Mutating a nanobody against a Trm112 family protein

The target, a Trm112 family protein: MKYRDLDVLVCPDCKNFPLKVWVIEKERGAGKTFAGRCEKYCAFYGLSNNLAEIDISTCEECQTYEINVGLLLCEECKRWYPILEGIPILFKAVQRNIKVEREFLRKYGDKLPKEVKVEE

The starting nanobody: QVQLVESGGGLVQAGGSLRLSCAASGRTSRIDTVGWFRQAPGKEREFVAAINWSSGSTYYADSVKGRFTISRDNAKNTVYLQMNSLKPEDTAVYYCAARNAWDPTDDPIPYLYWGQGTQVTVSS

Co-folded model of the target and the binder:
């Protein structure tokens, strides 16, 4: 998952944009890809405006990262979604696998903000 | 835009204590993380500590864990770094930094806002 993916992701439950990211593991990929500036939300800086003022070389560097493990949060409905093996697990509440979420918290919970350590 | 102003640096003997302050002003409602970095002469800037603004969750570099404490006062828009058991190797310019993302990082590049720095000198 790239930081730029946050420019298009919405909460699967309430459709709120943007989702906030908490990165646990990231690495530089060998990927070349430069897809240009973010249009609505820069997750790297956490900015929703003045994106044209960001130095383009920062966007080039940002797009070299791959987020492997982390968490997405919807600030509107307070639901969170794990990122595992570079994949955001964006299931609606009725489709959630509680075992997967509990295992995620068991494995990574001490690296997460304290407000997330407790599931429903 | 956000402005950060550090204060509280100075000269102290080894084993002593200092408390640094970082006052934030401007559009601070978007700040999620405040961190401290330091840079000694001839060295790269290194991560010291960070605090999540809303939750108060704290993160420390291994070299300062147990000796330094980061805290916040939201009413004053201020973050503090309490430095105890200071060593000569803690001598550096200390920088306050802020980002609008809630996760901490030891990489200085995602920190959008920086103070001008305050000198801490620890004499033996």
């Amino acid at each position: 998952m790239k930081y730029r993916d946050l420019d298009v992701l919405v909460c699967p439950d309430c459709k709120n944009f943007p989702l906030k990211v908490w990165v646990i593991e990231k690495e530089r990929g060998a990927g070349k890809t430069f897809a240009g500036r973010c249009e609505k939300y820069c997750a790297f800086y956490g900015l929703s405006n003045n994106l044209a003022e960001i130095d383009i070389s920062t966007c080039e560097e940002c797009q070299t990262y791959e987020i492997n493990v982390g968490l997405l949060l919807c600030e509107e409905c307070k639901r969170w979604y794990p990122i595992l093996e570079g994949i955001p697990i964006l299931f609606k509440a009725v489709q959630r696998n509680i075992k997967v979420e509990r295992e995620f918290l068991r494995k990574y919970g001490d690296k997460l903000p304290k407000e997330v350590k407790v599931e429903e | 835009q956000v402005q950060l102003v550090e204060s509280g640096g100075g000269l102290v003997q080894a084993g002593g204590s200092l408390r640094l302050s970082c006052a934030a002003s401007g559009r601070t409602s978007r700040i999620d993380t405040v961190g401290w970095f330091r840079q000694a002469p001839g060295k790269e800037r290194e991560f010291v500590a960070a605090i999540n603004w809303s939750s108060g969750s704290t993160y420390y570099a291994d070299s300062v864990k147990g000796r330094f404490t980061i805290s916040r006062d939201n009413a004053k828009n201020t973050v503090y770094l309490q430095m105890n058991s200071l060593k000569p190797e803690d001598t550096a310019v200390y920088y306050c930094a802020a980002r609008n993302a809630w996760d901490p990082t030891d990489d200085p590049i995602p920190y959008l806002y920086w103070g001008q720095g305050t000198q801490v000198t620890v004499s033996s």

The site includes target strand residues K20, V21, W22, V23 and Y65, a loop running from F44 to L47, and helix residue E61. The nanobody meets it mainly through CDR3. Numbering is sequential along each chain and follows no antibody scheme.

All structures and outcomes here are computed, and none has been checked by experiment. Each step mutates the running best nanobody and is compared with it.

Problem 1. In CDR2, S55 grazes target E115. In CDR3, N100 rests on target G46, while W102 covers target K20, V21, W22, L71, L73 and P113 and hydrogen-bonds to the V21 backbone. What do S55N, N100P and W102I do?

Solution. They are expected to enhance affinity and are kept. I102 touches only target K20 and W22, and binder D32 loses its salt bridge to K20. However, P100 spans target Y45 to L47, and binder A101 gains a backbone hydrogen bond with Y45. Proline may brace CDR3 against this loop, though its effect is not isolated.

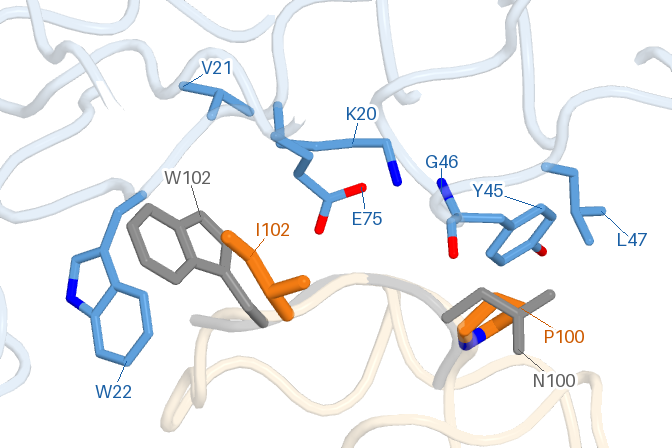
W102I and N100P near target K20, W22 and Y45, with old side chains gray, new ones orange and target residues blue. These views use one predicted model apiece and draw its polar contacts as dashes; the text goes by what most predictions agree on, which may be fewer bonds.

Problem 2. CDR3 residue I109 lies against target F44 and E61. How does I109N fare?

Solution. It is predicted to bind far more weakly and is dropped. No reliable pose emerges; in this setting, a polar amide may poorly replace the hydrophobic contact.

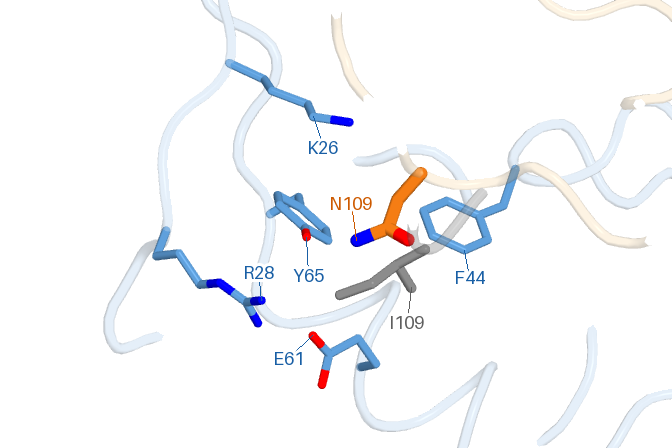
I109N, overlaid on the earlier pose, near target F44 and E61.

Problem 3. R30 in CDR1 brushes target L47 and N49, and P100 lines the target loop. D103 in CDR3 contacts target W22 and hydrogen-bonds to the V23 backbone. What follows from R30H, P100G and D103N?

Solution. The calculation strongly disfavors them, leaving the running best unchanged. The pose is uncertain, but glycine may loosen CDR3, and the aspartate's charge may matter.

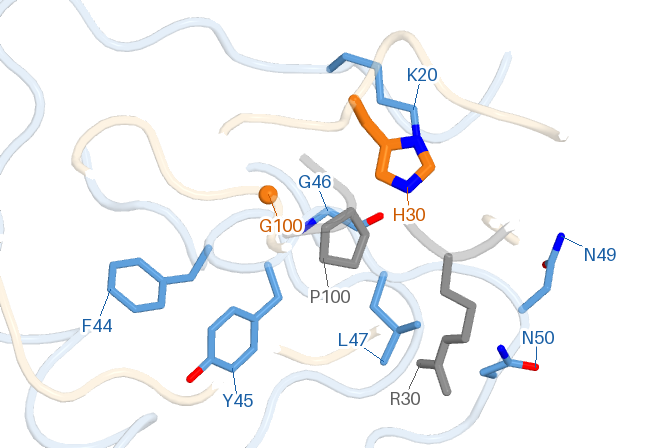
P100G and R30H near target Y45, L47 and N49.

Problem 4. What if R30, at the fringe of target L47 and N49, changes alone through R30S?

Solution. Tighter binding is predicted, and R30S is kept. Serine makes no lasting target contact, so contacts do not explain the gain.

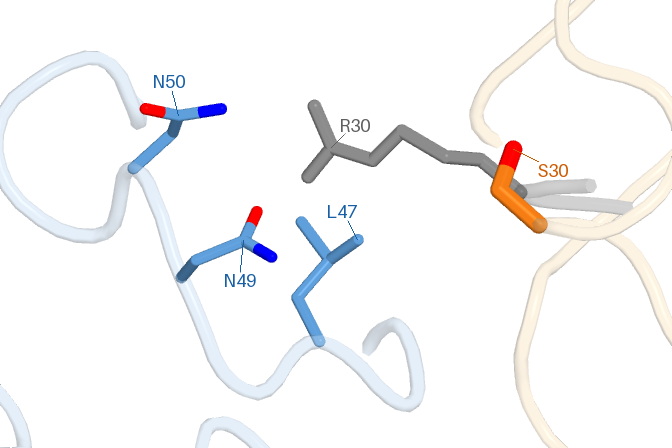
R30S near target L47, N49 and N50.

Problem 5. Y59 in CDR2 touches target W22 and K111, hydrogen-bonding to the latter's backbone. In CDR3, P110 meets target F44, and L112 meets target Y45 and L47. What about Y59K, P110F and L112V?

Solution. This variant is expected to be a much weaker binder and is discarded. Without a dependable pose, disturbed packing at any of these positions is plausible.

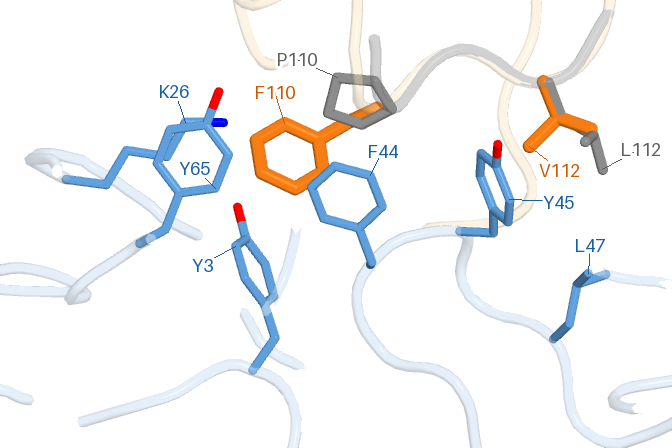
L112V and P110F, overlaid on the earlier pose, near target F44, Y45 and L47.

Problem 6. Y59 contacts target W22 and K111, while binder Y111 in CDR3 skims target Y45. Does removing their hydroxyls, with Y59F and Y111F, matter?

Solution. It is expected to reduce affinity sharply, so both tyrosines stay. The pose is unresolved; losing the Y59 hydrogen bond may contribute.

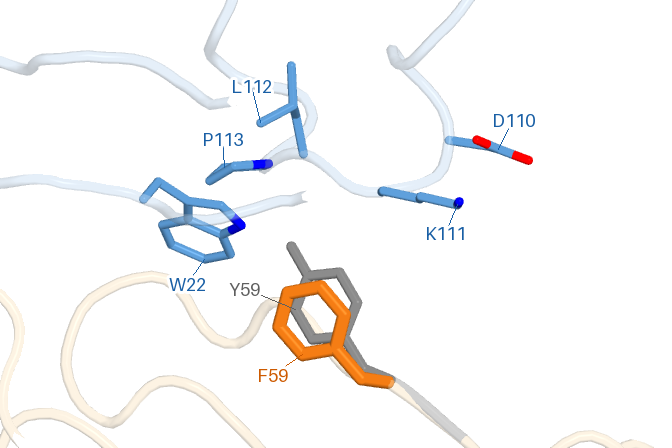
Y59F, overlaid on the earlier pose, near target W22 and K111.

Problem 7. I102 now sits on target K20, V21 and W22, and L112 on target Y45 and L47. How do I102N and L112V fare?

Solution. Much weaker binding is predicted, and neither is kept. No convincing complex forms, perhaps because both remove hydrophobic surface.

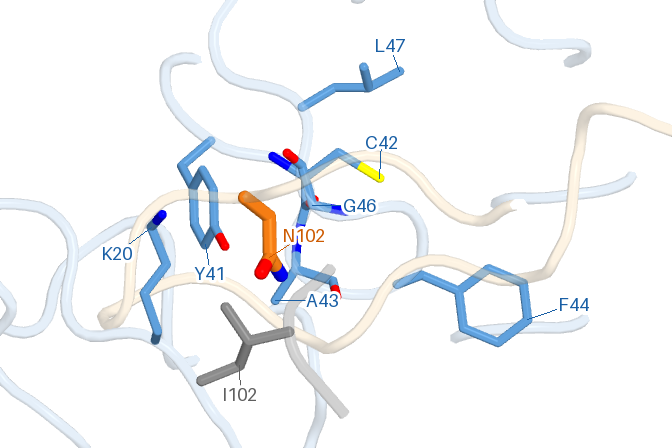
I102N, overlaid on the earlier pose, with target K20 and F44.

Problem 8. N52 in CDR2 grazes target W22, I109 meets target F44 and E61, and P110 also meets F44. What do N52L, I109N and P110L do?

Solution. They are strongly favored by the calculation and join the running best. L52 presses on target W22, L110 reaches target Y3, F44 and Y65, and N109 hydrogen-bonds to target E61 and Y65. Target K26 trades a salt bridge with binder D107 for a hydrogen bond with binder T105. I109N was disfavored in step 2, so context matters: L110 may supply the hydrophobic contact, freeing position 109 for polar bonds.

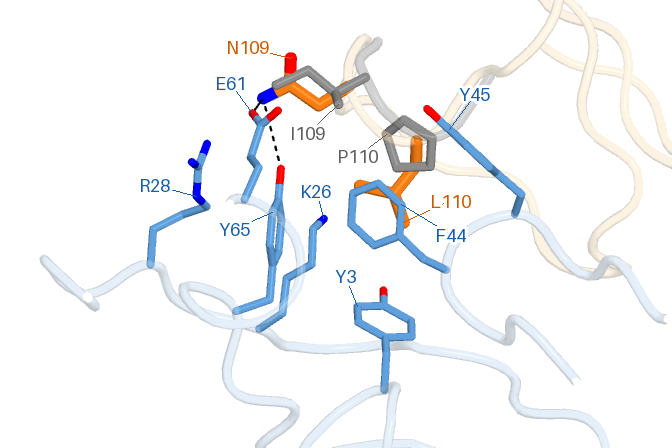
I109N and P110L near target Y3, F44, E61 and Y65.

Problem 9. D103 touches target W22 and bonds to the V23 backbone. What does D103W do?

Solution. It is expected to reduce affinity greatly and is rejected. No pose is trustworthy; the bulky indole probably cannot reproduce aspartate's hydrogen bond.

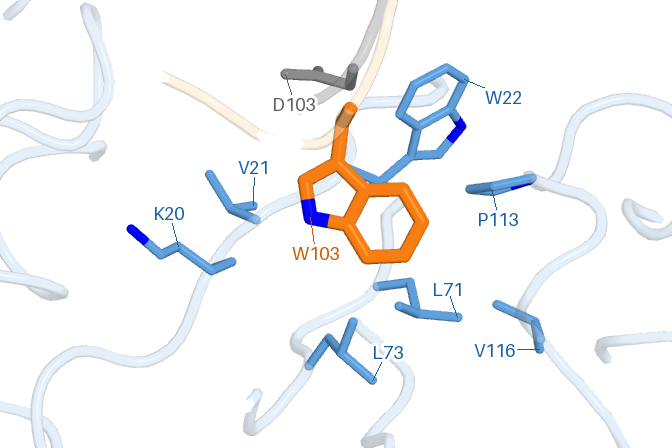
D103W near target V21 and W22.

Problem 10. Y59 touches target W22, I102 touches target K20 and W22, and N109 bonds to target E61 and Y65. What about Y59I, I102F and N109H?

Solution. The set is heavily disfavored by the calculation and dropped. Its placement is unclear, but the new rings at 102 and 109 may fit poorly.

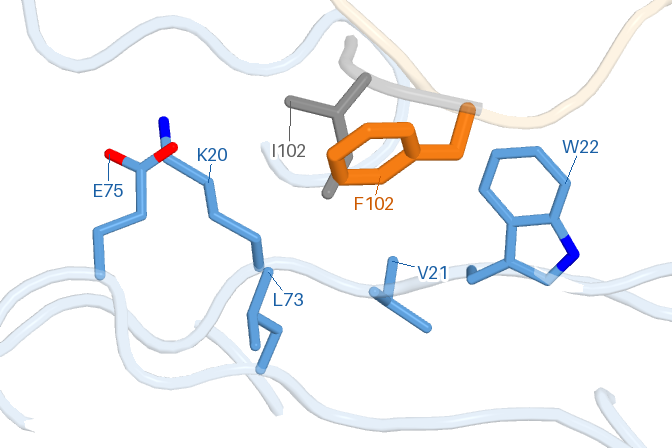
I102F near target K20, W22 and L73.

Problem 11. CDR1 residues D32 and T33 have no persistent target contact. Do D32S and T33V matter?

Solution. The variant is expected to be a stronger binder and becomes the running best. Neither new residue engages the target, and binder Y59 leaves target W22, so the contacts offer no explanation.

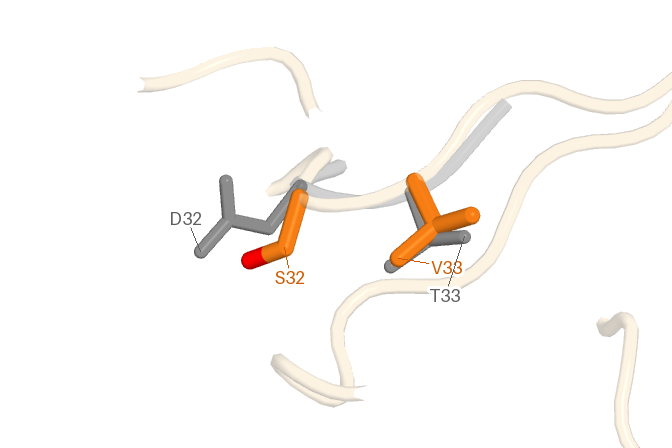
D32S and T33V, with no target residue close enough to draw.

Problem 12. P100 lines the target loop, A101 pairs with the target Y45 backbone, and D103 bonds to target V23. How do P100L, A101K and D103S fare?

Solution. Far weaker binding is predicted, so the running best stands. The pose is unsettled, possibly because this stretch no longer aligns its hydrogen bonds.

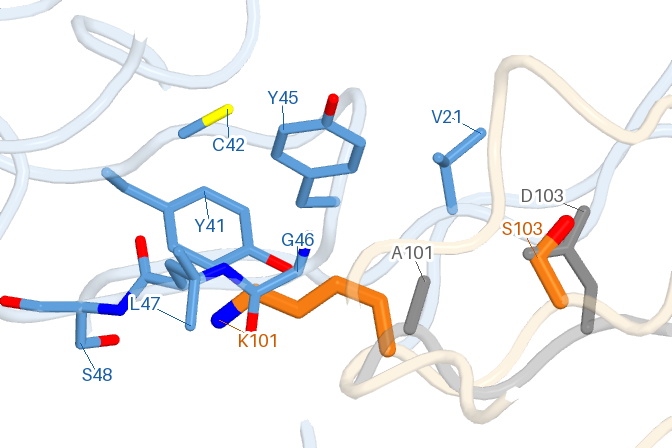
A101K and D103S, overlaid on the earlier pose, near target V21 and Y45.

Problem 13. With P100 on target Y45 to L47 and D103 on target W22 and V23, what do P100L and D103W do together?

Solution. The calculation strongly disfavors the pair, which is dropped. No reliable pose appears, and step 9 suggests D103W could suffice to cause this.

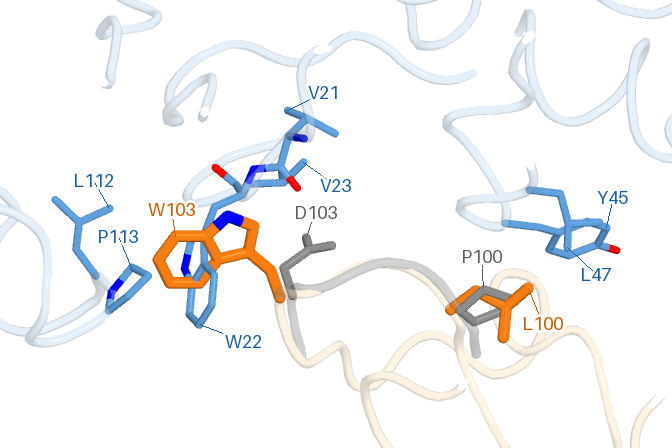
D103W and P100L, overlaid on the earlier pose, near target W22, V23 and Y45.

Problem 14. A101 bonds to target Y45, I102 touches target K20 and W22, and N109 bonds to target E61 and Y65. What follows from A101G, I102W and N109P?

Solution. They are expected to reduce affinity and are not kept. G101 retains the backbone bond and W102 regains broad contact, but P109 makes neither of asparagine's hydrogen bonds. That loss, or glycine's flexibility, may outweigh the added packing.

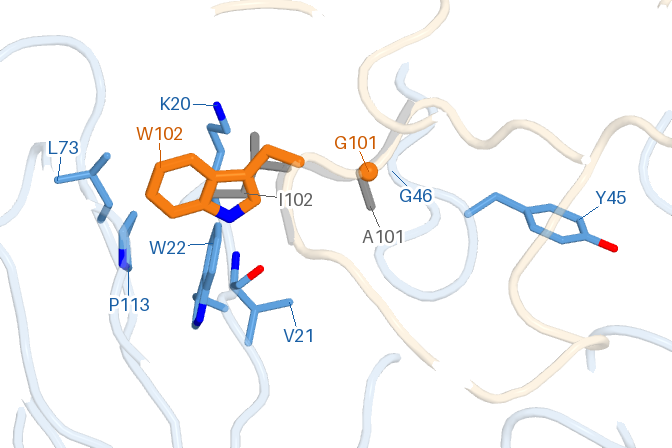
I102W and A101G near target W22, Y45 and L73.

Problem 15. P100 and L112 share target Y45 and L47, while L110 touches target Y3, F44 and Y65. What about P100L, L110I and L112F?

Solution. This design is predicted to bind much more weakly and is set aside. F112 keeps its partners, but L100 loses target Y45 and I110 retains only target F44. Binder D107 and N109 also lose contacts with target Y65. Shape apparently matters beyond hydrophobicity.

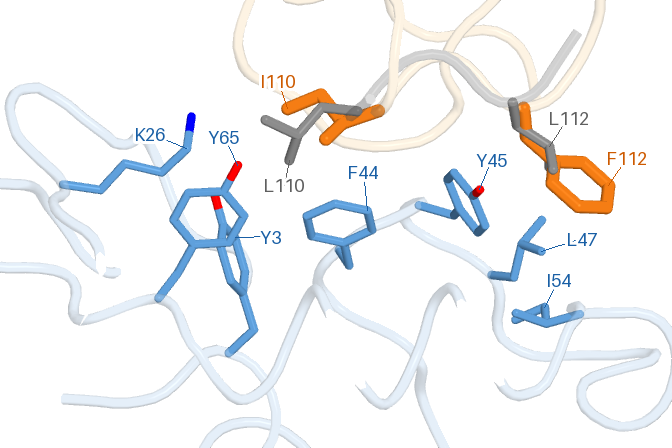
L110I and L112F near target Y3, F44, Y45 and Y65.

Problem 16. P104 in CDR3 rests on target W22, and L110 on target Y3, F44 and Y65. How do P104N and L110F fare?

Solution. A much weaker binder is expected, and both are dropped. The pose is doubtful; asparagine may relax the loop, or phenylalanine may crowd the aromatic patch.

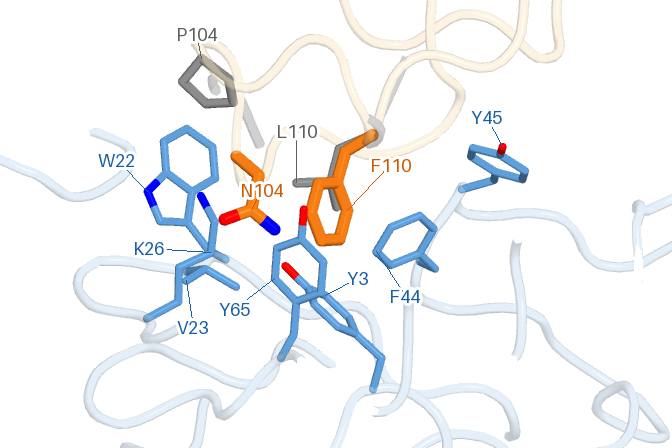
L110F and P104N, overlaid on the earlier pose, near target W22, F44 and Y65.

Problem 17. N55 brushes target E115, and L112 lies on target Y45 and L47. What do N55R and L112M do?

Solution. Predicted affinity is about unchanged, so the running best stays. M112 keeps the same partners, while R55 touches target P113 and forms a salt bridge with E115. The cost of shedding water may offset that attraction.

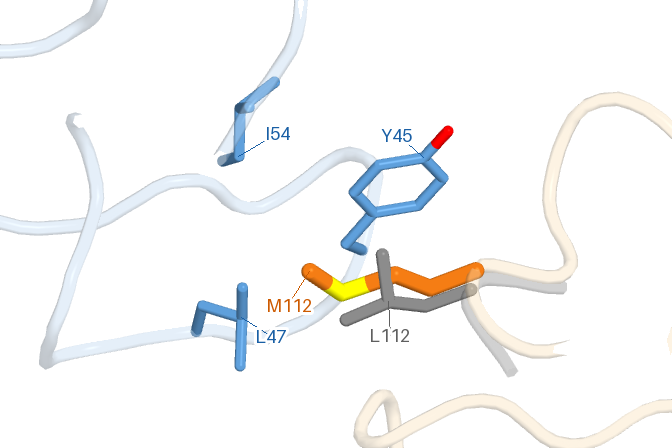
L112M near target Y45, L47 and I54.

The overall best comes from step 11 and carries R30S, D32S, T33V, N52L, S55N, N100P, W102I, I109N and P110L. It has a confidently modelled interface and is predicted to bind far more tightly than the start.

Its sequence: QVQLVESGGGLVQAGGSLRLSCAASGRTSSISVVGWFRQAPGKEREFVAAILWSNGSTYYADSVKGRFTISRDNAKNTVYLQMNSLKPEDTAVYYCAARPAIDPTDDPNLYLYWGQGTQVTVSS

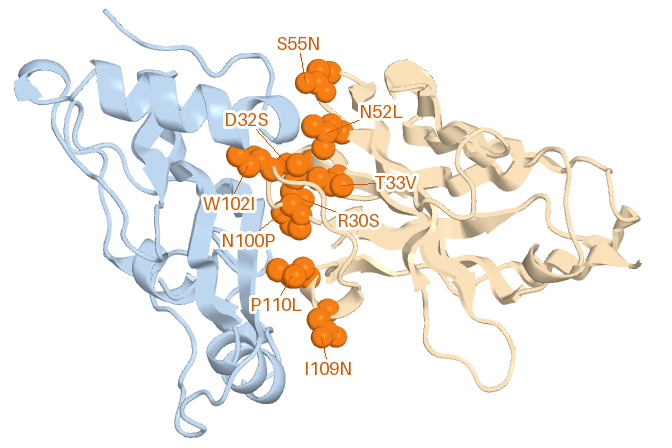
The final complex, with the target pale blue, the nanobody pale orange and mutated side chains as orange spheres.

The predictions favor an interface carried by CDR3 across three patches. Along target F44 to L47, they favor rigid P100, hydrogen bonds from R99 and A101 to the target backbone, and leucine or perhaps methionine at 112. Around target W22, they favor nonpolar L52, I102 and P104, with D103 bonding to the target V23 backbone. At target Y3, F44 and Y65, they favor L110 accompanied by polar N109, which bonds to target E61 and Y65. In CDR1, serine is preferred to arginine at 30.

The clearest things to avoid are tryptophan at 103 and I109N without its accompanying leucines. Replacing P100 or P104, or putting phenylalanine or isoleucine at 110, also looks unfavorable, although these mutations were tried only in combinations.